The target was the Beta/gamma crystallin 'Greek key' domain-containing protein from Streptomyces: MRIRRTLRTAITSTVMTGVFVLGTGVASASSFLSWEGPQNTGRAKEVFACGCNNIDPNFRAAYRFKHTGQDATMYNQDNCQGQSHFTFHGSQESRDPFGWRSVFFHC

The starting antibody Fv, numbered sequentially along its heavy (H:) and light (L:) chains, was: VH: QVQLQESGPGLVKPSQTLSLTCSFSGFSISSRAYDFGWIRQPSGKGLEWLAYISAEGRKNYNPSLKSRLTISKDTSKNQVSLKITSVTAADTAVYFCARSHGYIINYWGQGTLVTVSS VL: DIQMTQSTSSLSASVGDRVTITCRASQRIDDYLAWYQQKPGKAVKLLIYYATSLQSGVPSRFSGSGSGTDYTLTISSLQQEDFATYFCQQFYTPHPTFGQGTKLEIK

Predicted starting complex, target first:
Amino acid sequence: MRIRRTLRTAITSTVMTGVFVLGTGVASASSFLSWEGPQNTGRAKEVFACGCNNIDPNFRAAYRFKHTGQDATMYNQDNCQGQSHFTFHGSQESRDPFGWRSVFFHC
Amino acid sequence: QVQLQESGPGLVKPSQTLSLTCSFSGFSISSRAYDFGWIRQPSGKGLEWLAYISAEGRKNYNPSLKSRLTISKDTSKNQVSLKITSVTAADTAVYFCARSHGYIINYWGQGTLVTVSS
Amino acid sequence: DIQMTQSTSSLSASVGDRVTITCRASQRIDDYLAWYQQKPGKAVKLLIYYATSLQSGVPSRFSGSGSGTDYTLTISSLQQEDFATYFCQQFYTPHPTFGQGTKLEIK
Repeated sequence: MRIRRTLRTAITSTVMTGVFVLGTGVASASSFLSWEGPQNTGRAKEVFACGCNNIDPNFRAAYRFKHTGQDATMYNQDNCQGQSHFTFHGSQESRDPFGWRSVFFHC
Repeated sequence: QVQLQESGPGLVKPSQTLSLTCSFSGFSISSRAYDFGWIRQPSGKGLEWLAYISAEGRKNYNPSLKSRLTISKDTSKNQVSLKITSVTAADTAVYFCARSHGYIINYWGQGTLVTVSS
Repeated sequence: DIQMTQSTSSLSASVGDRVTITCRASQRIDDYLAWYQQKPGKAVKLLIYYATSLQSGVPSRFSGSGSGTDYTLTISSLQQEDFATYFCQQFYTPHPTFGQGTKLEIK
């Protein structure tokens, strides 16, 4: 069931075009950035859509949650399934790998 | 510079309560998205998780031991504790504390040996 | 709970050998697997997370592979400091479980 996506790059990449065309997706002011390499190295991907976002499985070696409006709830399963593990109420980052697979932004 | 240090009694008599404490340094246990847990290893045997507690205070216990376990957190001392009631020789083990993100254990303590002996 | 089985309890090998250690889960865990190194008197060390990802500071001679239920840890050229016990852990569920461990004895 679900959902999609996560694709902040699609949403942000199309900010120049998608905003004019669709504008229907709601983005959280908060965001979850995750890295492919340990110690916050290599490429990173960001998710920020309201509701559930899956985290790219190749980008789980480090993270930064930026809290600028919305809390975020973390899950160990895709599609925000199962019992939630933790809810961010403020910004936090880590250089250590994490087991979360999805994040729910509370808009 | 994250450090975890277990403290325990060393020797406990059967039927007594075993109390363990893990002291954390290099971060605060109150404001982070970490779980803090206890794992034990009897001599020559594998690892058995016992319990963990989240930064929000949610507790999870190994179901086979749940009736005997109590995990708690003291944020003012930056410590997590475990109690095991009614111990027997089967509770003799090295006890480790650990810090994890979403159940990946990123840091372990060095372990403390507890012997249950009559 | 998910049972983790390391069918070999000890292995002997010489410096320079390629060594593999296996771990089997009682159900699919979709790469939610970590490998740890345990040496006497030292804190347990995370080596591999998500089955194949190398933790920071771990030598490149260590690697992980596998999928589904069957996973391996490989040391491509064994060094004397690799004498230790190695165990796997699933983090697919909120109740983590560990393999029984494989003690690697050099020589």

All structures and effects on binding described here were computed, and none was measured in an experiment.

## Mutant 1

Together, H:A33Y, H:G102S and H:Y103T left predicted binding about the same, so the starting Fv remained the working design. H:A33 had packed against target residues F86 and F88 (target residues carry no prefix), whereas the tyrosine lay against F86 and Q92. H:S102 hydrogen-bonded to N76 and the W100 backbone, while the smaller H:T103 kept the old tyrosine's contact with N76 but not with H85. H:N106 also lost its hold on D96 and P97, and the gains and losses may have cancelled.

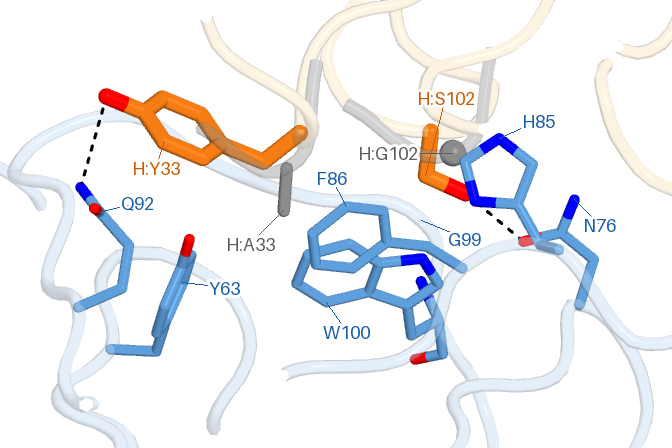
H:A33Y and H:G102S near N76, F86, Q92 and W100, with old side chains in gray, new ones in orange and target residues in blue. Here and below, any dashes link polar atoms that lie close in one sampled model; the text follows the consensus of the predictions, so the two can differ.

## Mutant 2

H:R32S with H:E56Q was predicted to strengthen binding, and both entered the working design. Position H:32 only grazed F86 and Q92 with either residue. H:Q56 still rested on F86, without the glutamate's hydrogen bond to the T87 backbone. H:Y34 gained a hydrogen bond to S94, and H:R58 traded its bond to the H85 backbone for contact with Q83. Neutral side chains may have suited the surroundings of F86 better, though the contacts gave no clear explanation.

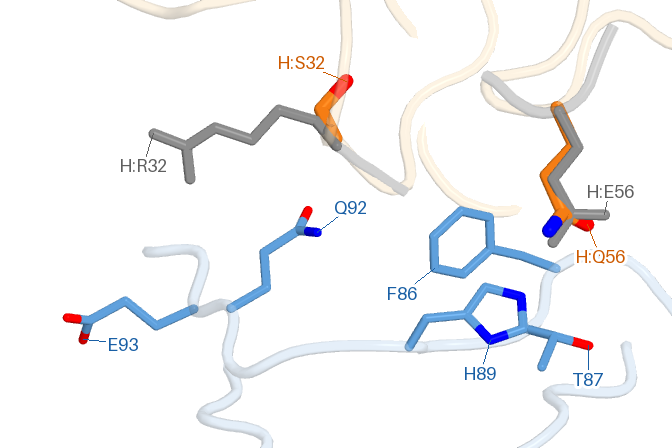
H:E56Q and H:R32S beside target residues F86, T87 and Q92.

## Mutant 3

The pair H:H101F and H:G102S was strongly disfavored by the calculation and was dropped. The mutant could not be placed reliably on the target. H:H101 had sat among Y63, F98 and W100 while hydrogen-bonding to S94, a bond that a phenylalanine side chain cannot make. Since H:G102S had been tolerated in mutant 1, H:H101F was the likelier cause, although it was not tested alone.

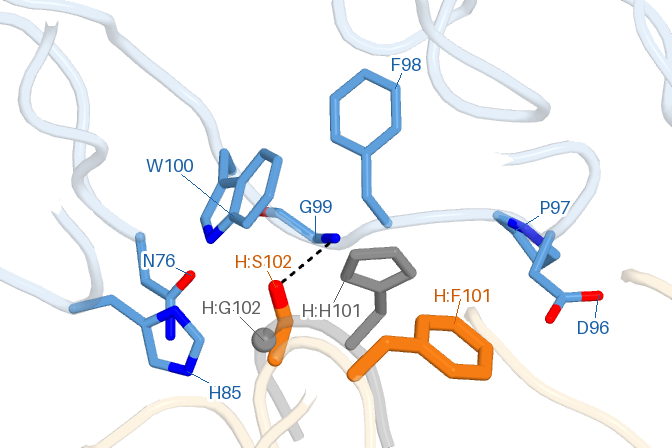
H:H101F and H:G102S with target residues N76, H85 and D96 through W100.

## Mutant 4

With H:H101Q alone, predicted binding was stronger, and the mutation was kept. Glutamine preserved the histidine's packing against Y63, F98 and W100, its hydrogen bond to S94 and its main-chain pairing with G99. It also formed hydrogen bonds to the backbone of D96 and P97. A flexible amide, able to both donate and accept, probably satisfied the polar groups of this aromatic pocket more fully than a rigid ring.

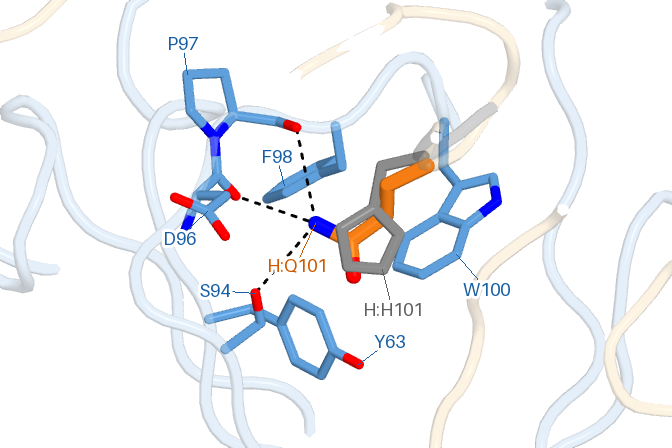
H:H101Q among target residues Y63, S94, D96, P97, F98 and W100.

## Mutant 5

Combining L:Y32W, L:Y49L and L:P94A made predicted binding much weaker, and none was retained. No dependable model of the complex emerged. L:Y32 had leaned on R101 and hydrogen-bonded to it, and the framework residue L:Y49 had covered A61 and P97, while L:P94 had no consistent contact. Losing either tyrosine could have mattered, since tryptophan is bulkier and has no hydroxyl, and leucine offers no flat ring to a proline.

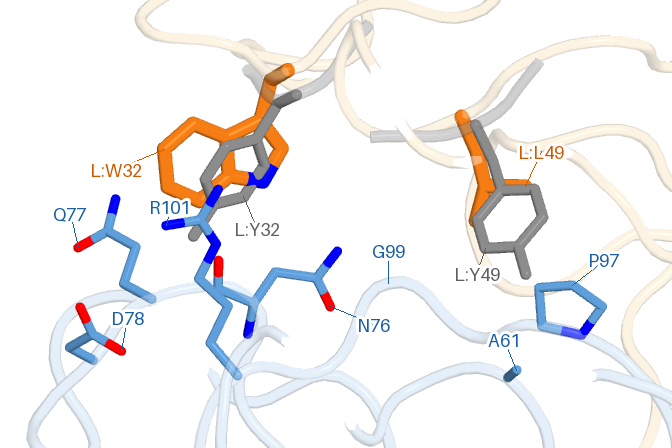
L:Y32W and L:Y49L, superimposed on the working design's pose, near target residues A61, P97 and R101.

## Mutant 6

H:A33E, H:A55Y and H:Y103N were together predicted to weaken binding greatly, so the working design stood. H:E33 took the alanine's place against F86, F88 and W100 and also touched Q92. H:Y55 stayed on F86, H:N103 largely gave up the tyrosine's packing against N76 and H85, and H:Y34 lost its bond to S94. Burying a carboxylate among aromatic rings was a plausible cost, but its effect could not be separated from the others.

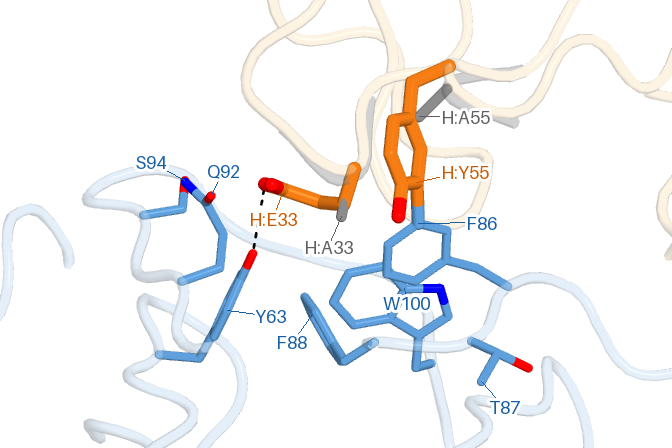
H:A33E and H:A55Y with target residues F86, F88, Q92 and W100.

## Mutant 7

The calculation favored H:I104L, which joined the working design. Isoleucine had contacted P97, F98 and G99, and leucine contacted just P97 and F98, so added contacts did not account for the gain. Moving the side chain's branch point away from the backbone may have let an equally hydrophobic residue fit this target loop with less strain.

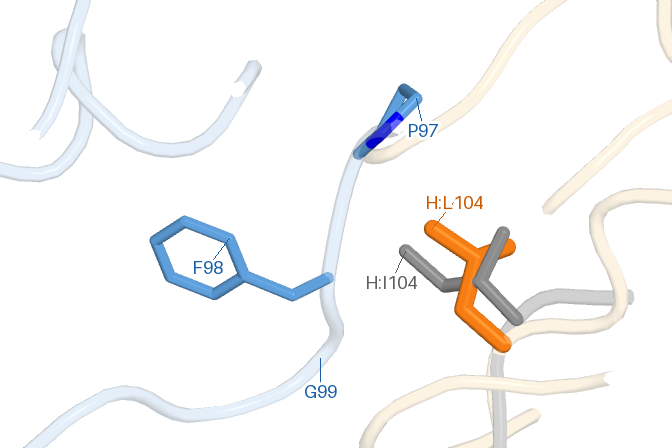
H:I104L against target residues P97, F98 and G99.

## Mutant 8

Predicted binding was essentially unchanged by H:S31R, H:S32T and H:Y103G, which were not adopted. Positions H:31 and H:32 stayed at the fringe, just brushing Q92. Glycine at H:103 removed the packing against N76 and H85, and H:G102 lost its backbone hydrogen bond to N76, while L:Y50 gained contact with F98. That a whole ring could go without an evident penalty suggested that H:Y103 contributed little overall.

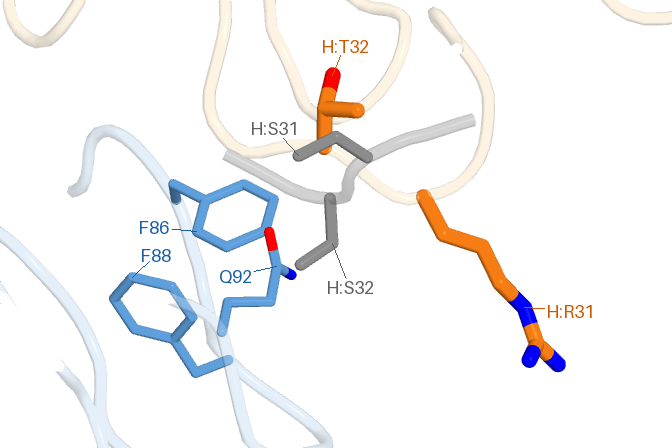
H:S32T and H:S31R near target residues F86, F88 and Q92.

## Mutant 9

H:R58K with H:Y103N was neither favored nor disfavored, leaving the working design as it was. The lysine lacked the arginine's hydrogen bond to the H85 backbone and only skimmed Q83. The asparagine scarcely reached N76 and H85, and the bond from H:G102 to N76 disappeared again. This made H:Y103N an unlikely sole cause of the result in mutant 6.

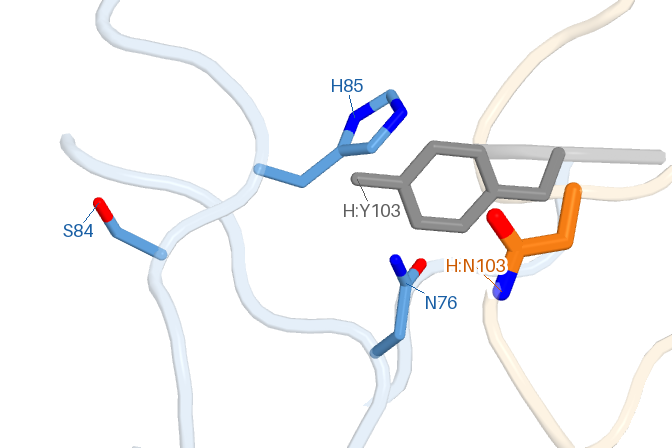
H:Y103N beside target residues N76, S84 and H85.

## Mutant 10

On its own, H:A33P had no appreciable effect on predicted binding, and the working design kept alanine. Proline held the same contacts with F86, F88 and W100 and added Q92, while H:Y34 lost its hydrogen bond to S94. The aromatic patch seemed to accept either compact, nonpolar residue equally well.

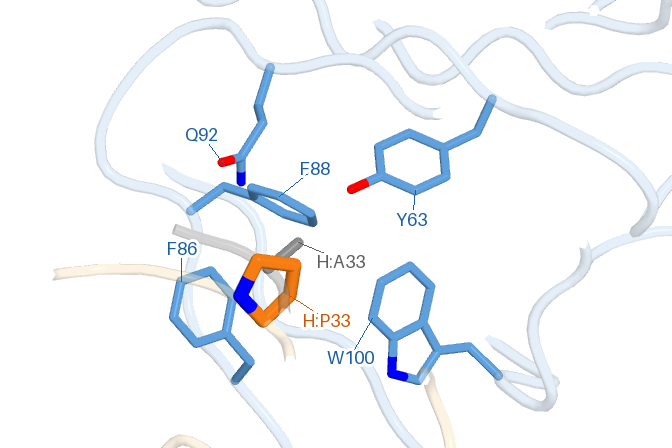
H:A33P facing target residues F86, F88, Q92 and W100.

## Mutant 11

H:G102Y was predicted to weaken binding and was set aside. Glycine had bonded to N76 through its backbone. The tyrosine also hydrogen-bonded to N76 and spread across N76, H85, G99 and W100, but its neighbor H:Y103 came away from N76 and H85. The new ring apparently competed for limited space, so its extra contacts did not amount to a better fit.

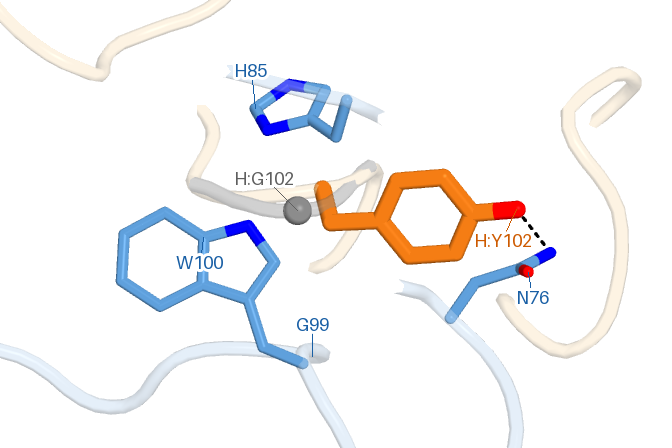
H:G102Y among target residues N76, H85, G99 and W100.

## Mutant 12

When H:S31T and H:S32R accompanied H:G102Y, predicted binding was weaker than for the working design, and the set was discarded. H:T31 and H:R32 formed hydrogen bonds to Q92, which the serines had hardly reached, and the arginine also bonded to the E93 backbone. H:Y102 again displaced H:Y103 from N76 and H85. The added bonds at the rim seemed unable to make up for crowding at H:102.

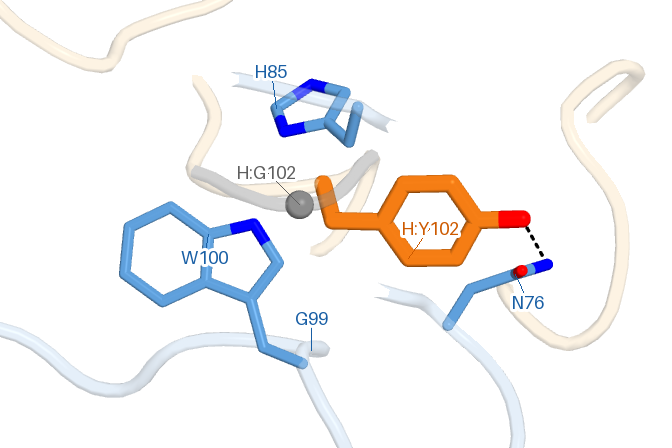
H:G102Y in the triple mutant, with target residues N76, H85, G99 and W100.

## Mutant 13

The combination of H:A33P, H:D35G and H:Y103N was favored by the calculation and became the working design. H:P33 kept the alanine's aromatic contacts, and H:N103 touched N76 and bonded to it through its own backbone. Glycine at H:35 gave up the aspartate's hydrogen bond to H85, but H:Y52 now bonded to that histidine, and H:Q56 packed against it and bonded to S84.

H:A33P and H:Y103N had each appeared in neutral mutants, which pointed to H:D35G or to the mutations acting jointly. Smaller residues at H:35 and H:103 may have let CDR-H2 close in on H85.

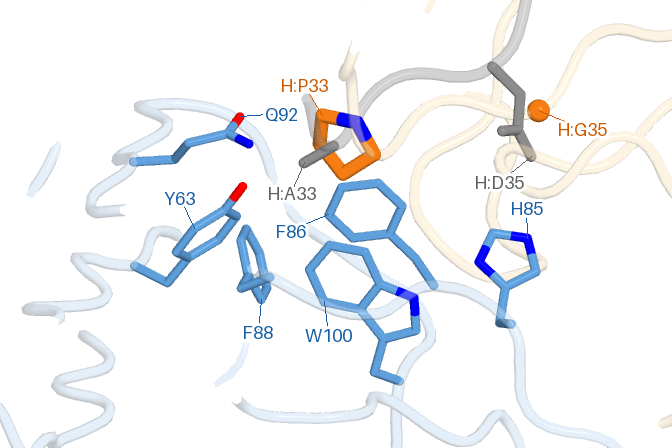
H:A33P and H:D35G near target residues H85, F86, F88 and W100.

## Mutant 14

With H:P33K, H:N103L and L:Y49F, predicted binding was far weaker, and all were rejected. The modelled complex was too uncertain for new contacts to be read. Lysine would have brought a charge to the spot where proline met F86, F88 and W100, echoing the glutamate of mutant 6. A nonpolar leucine beside N76, or the missing hydroxyl near A61 and P97, could also have contributed.

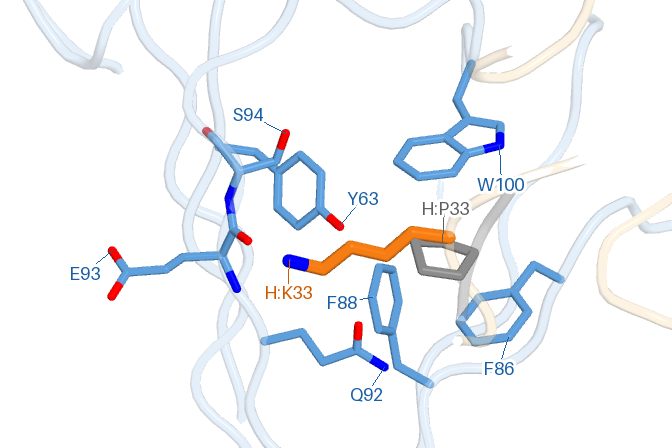
H:P33K, overlaid on the working design's pose, with target residues F86, F88, Q92 and W100.

## Mutant 15

The calculation heavily disfavored H:R58Y with H:L104H, and neither was carried forward. Here too, no trustworthy binding pose was found. H:R58 had hydrogen-bonded to Q83 and the S84 backbone, which a stiffer tyrosine might not manage. Histidine at H:104 would have set a polar ring where leucine lay against P97 and F98. Either mutation, or both, could have been responsible.

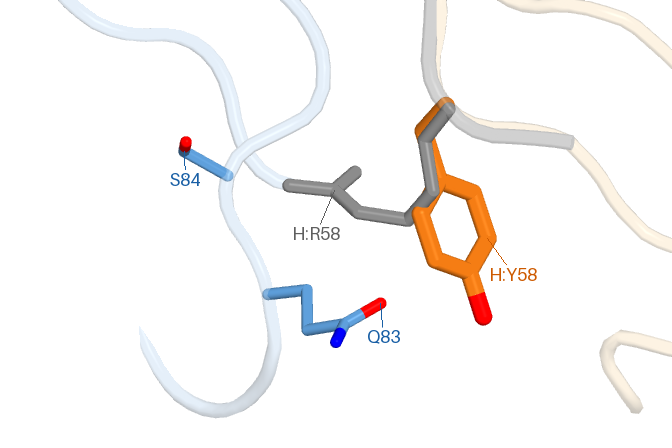
H:R58Y, placed on the working design's pose, beside target residues Q83 and S84.

## Mutant 16

H:S54N, H:R58K and L:H95P gave stronger predicted binding and were taken into the working design. Where serine had only grazed H85, H:N54 packed against it and hydrogen-bonded to the S84 backbone. H:A55 gained contact with H85, and H:Q56 engaged S84 more closely. H:K58 still touched Q83 but lost the arginine's hydrogen bonds, and L:95 had no stable contact before or after. The closer fit around H:N54 was the most visible explanation, though no mutant isolated it.

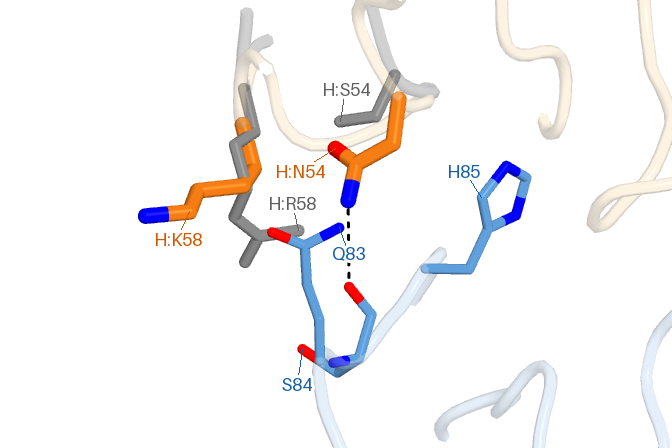
H:R58K and H:S54N along target residues Q83, S84 and H85.

## Mutant 17

The single mutation H:G102D was predicted to weaken binding sharply, so glycine stayed. Aspartate pressed against H85, G99 and W100, which glycine had only brushed, and formed no salt bridge. H:Y52 lost its bond to H85, and H:N54 lost its hold on S84 and H85. As with tyrosine, a larger residue seemed to disturb its neighbors, here with the probable added cost of burying a charge.

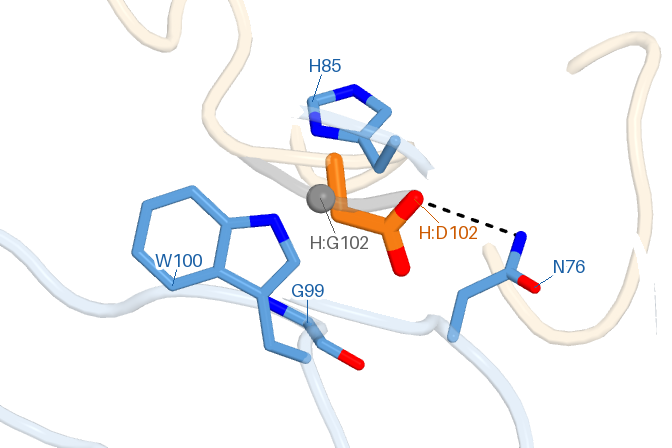
H:G102D among target residues N76, H85, G99 and W100.

## The final design and the target's preferences

Mutant 16 was the best design overall, with far stronger predicted binding than the starting Fv. It carried H:R32S, H:A33P, H:D35G, H:S54N, H:E56Q, H:R58K, H:H101Q, H:Y103N, H:I104L and L:H95P.

Its sequence was: VH: QVQLQESGPGLVKPSQTLSLTCSFSGFSISSSPYGFGWIRQPSGKGLEWLAYINAQGKKNYNPSLKSRLTISKDTSKNQVSLKITSVTAADTAVYFCARSQGNLINYWGQGTLVTVSS VL: DIQMTQSTSSLSASVGDRVTITCRASQRIDDYLAWYQQKPGKAVKLLIYYATSLQSGVPSRFSGSGSGTDYTLTISSLQQEDFATYFCQQFYTPPPTFGQGTKLEIK

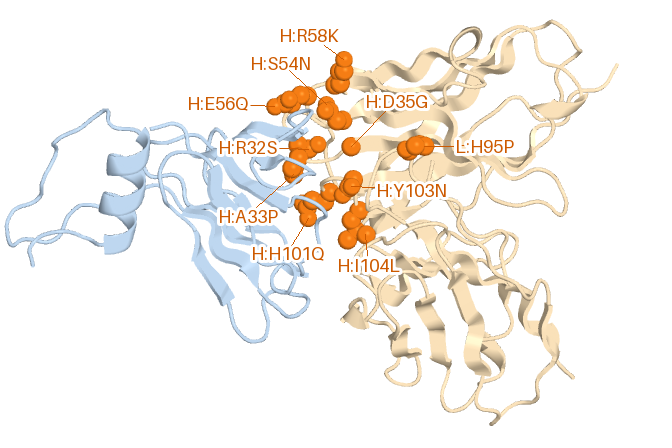
The whole final complex, with the target in pale blue, the binder in pale orange and side chains that differ from the start as orange spheres.

The predictions favored a CDR-H3 fitted closely to the target's D96 to W100 loop. Single mutations supported glutamine at H:101, which combined packing against aromatic rings with hydrogen bonds to S94 and the loop backbone, and leucine at H:104, against P97 and F98. H:R99 formed a salt bridge with D96 and H:Y107 hydrogen-bonded to it, though neither was varied. Light-chain tyrosines flanked this core, with L:Y32 on R101, L:Y49 on A61 and P97, and L:Y50 on R60.

Along Q83 to T87, the calculation favored designs with neutral hydrogen-bonding side chains, namely H:Y52, H:N54 and H:Q56, together with glycine at H:35. The aromatic patch around F86 and W100 was suited by alanine or proline at H:33, while H:103 tolerated several smaller replacements for tyrosine.

The clearest thing to avoid, by these predictions, was a bulky or acidic residue at H:102, even when it added contacts. On the less direct evidence of combined mutations, the predictions also argued against a charge of either sign at H:33, phenylalanine at H:101, rings at H:58 and H:104 together, and replacing the tyrosines at L:32 and L:49.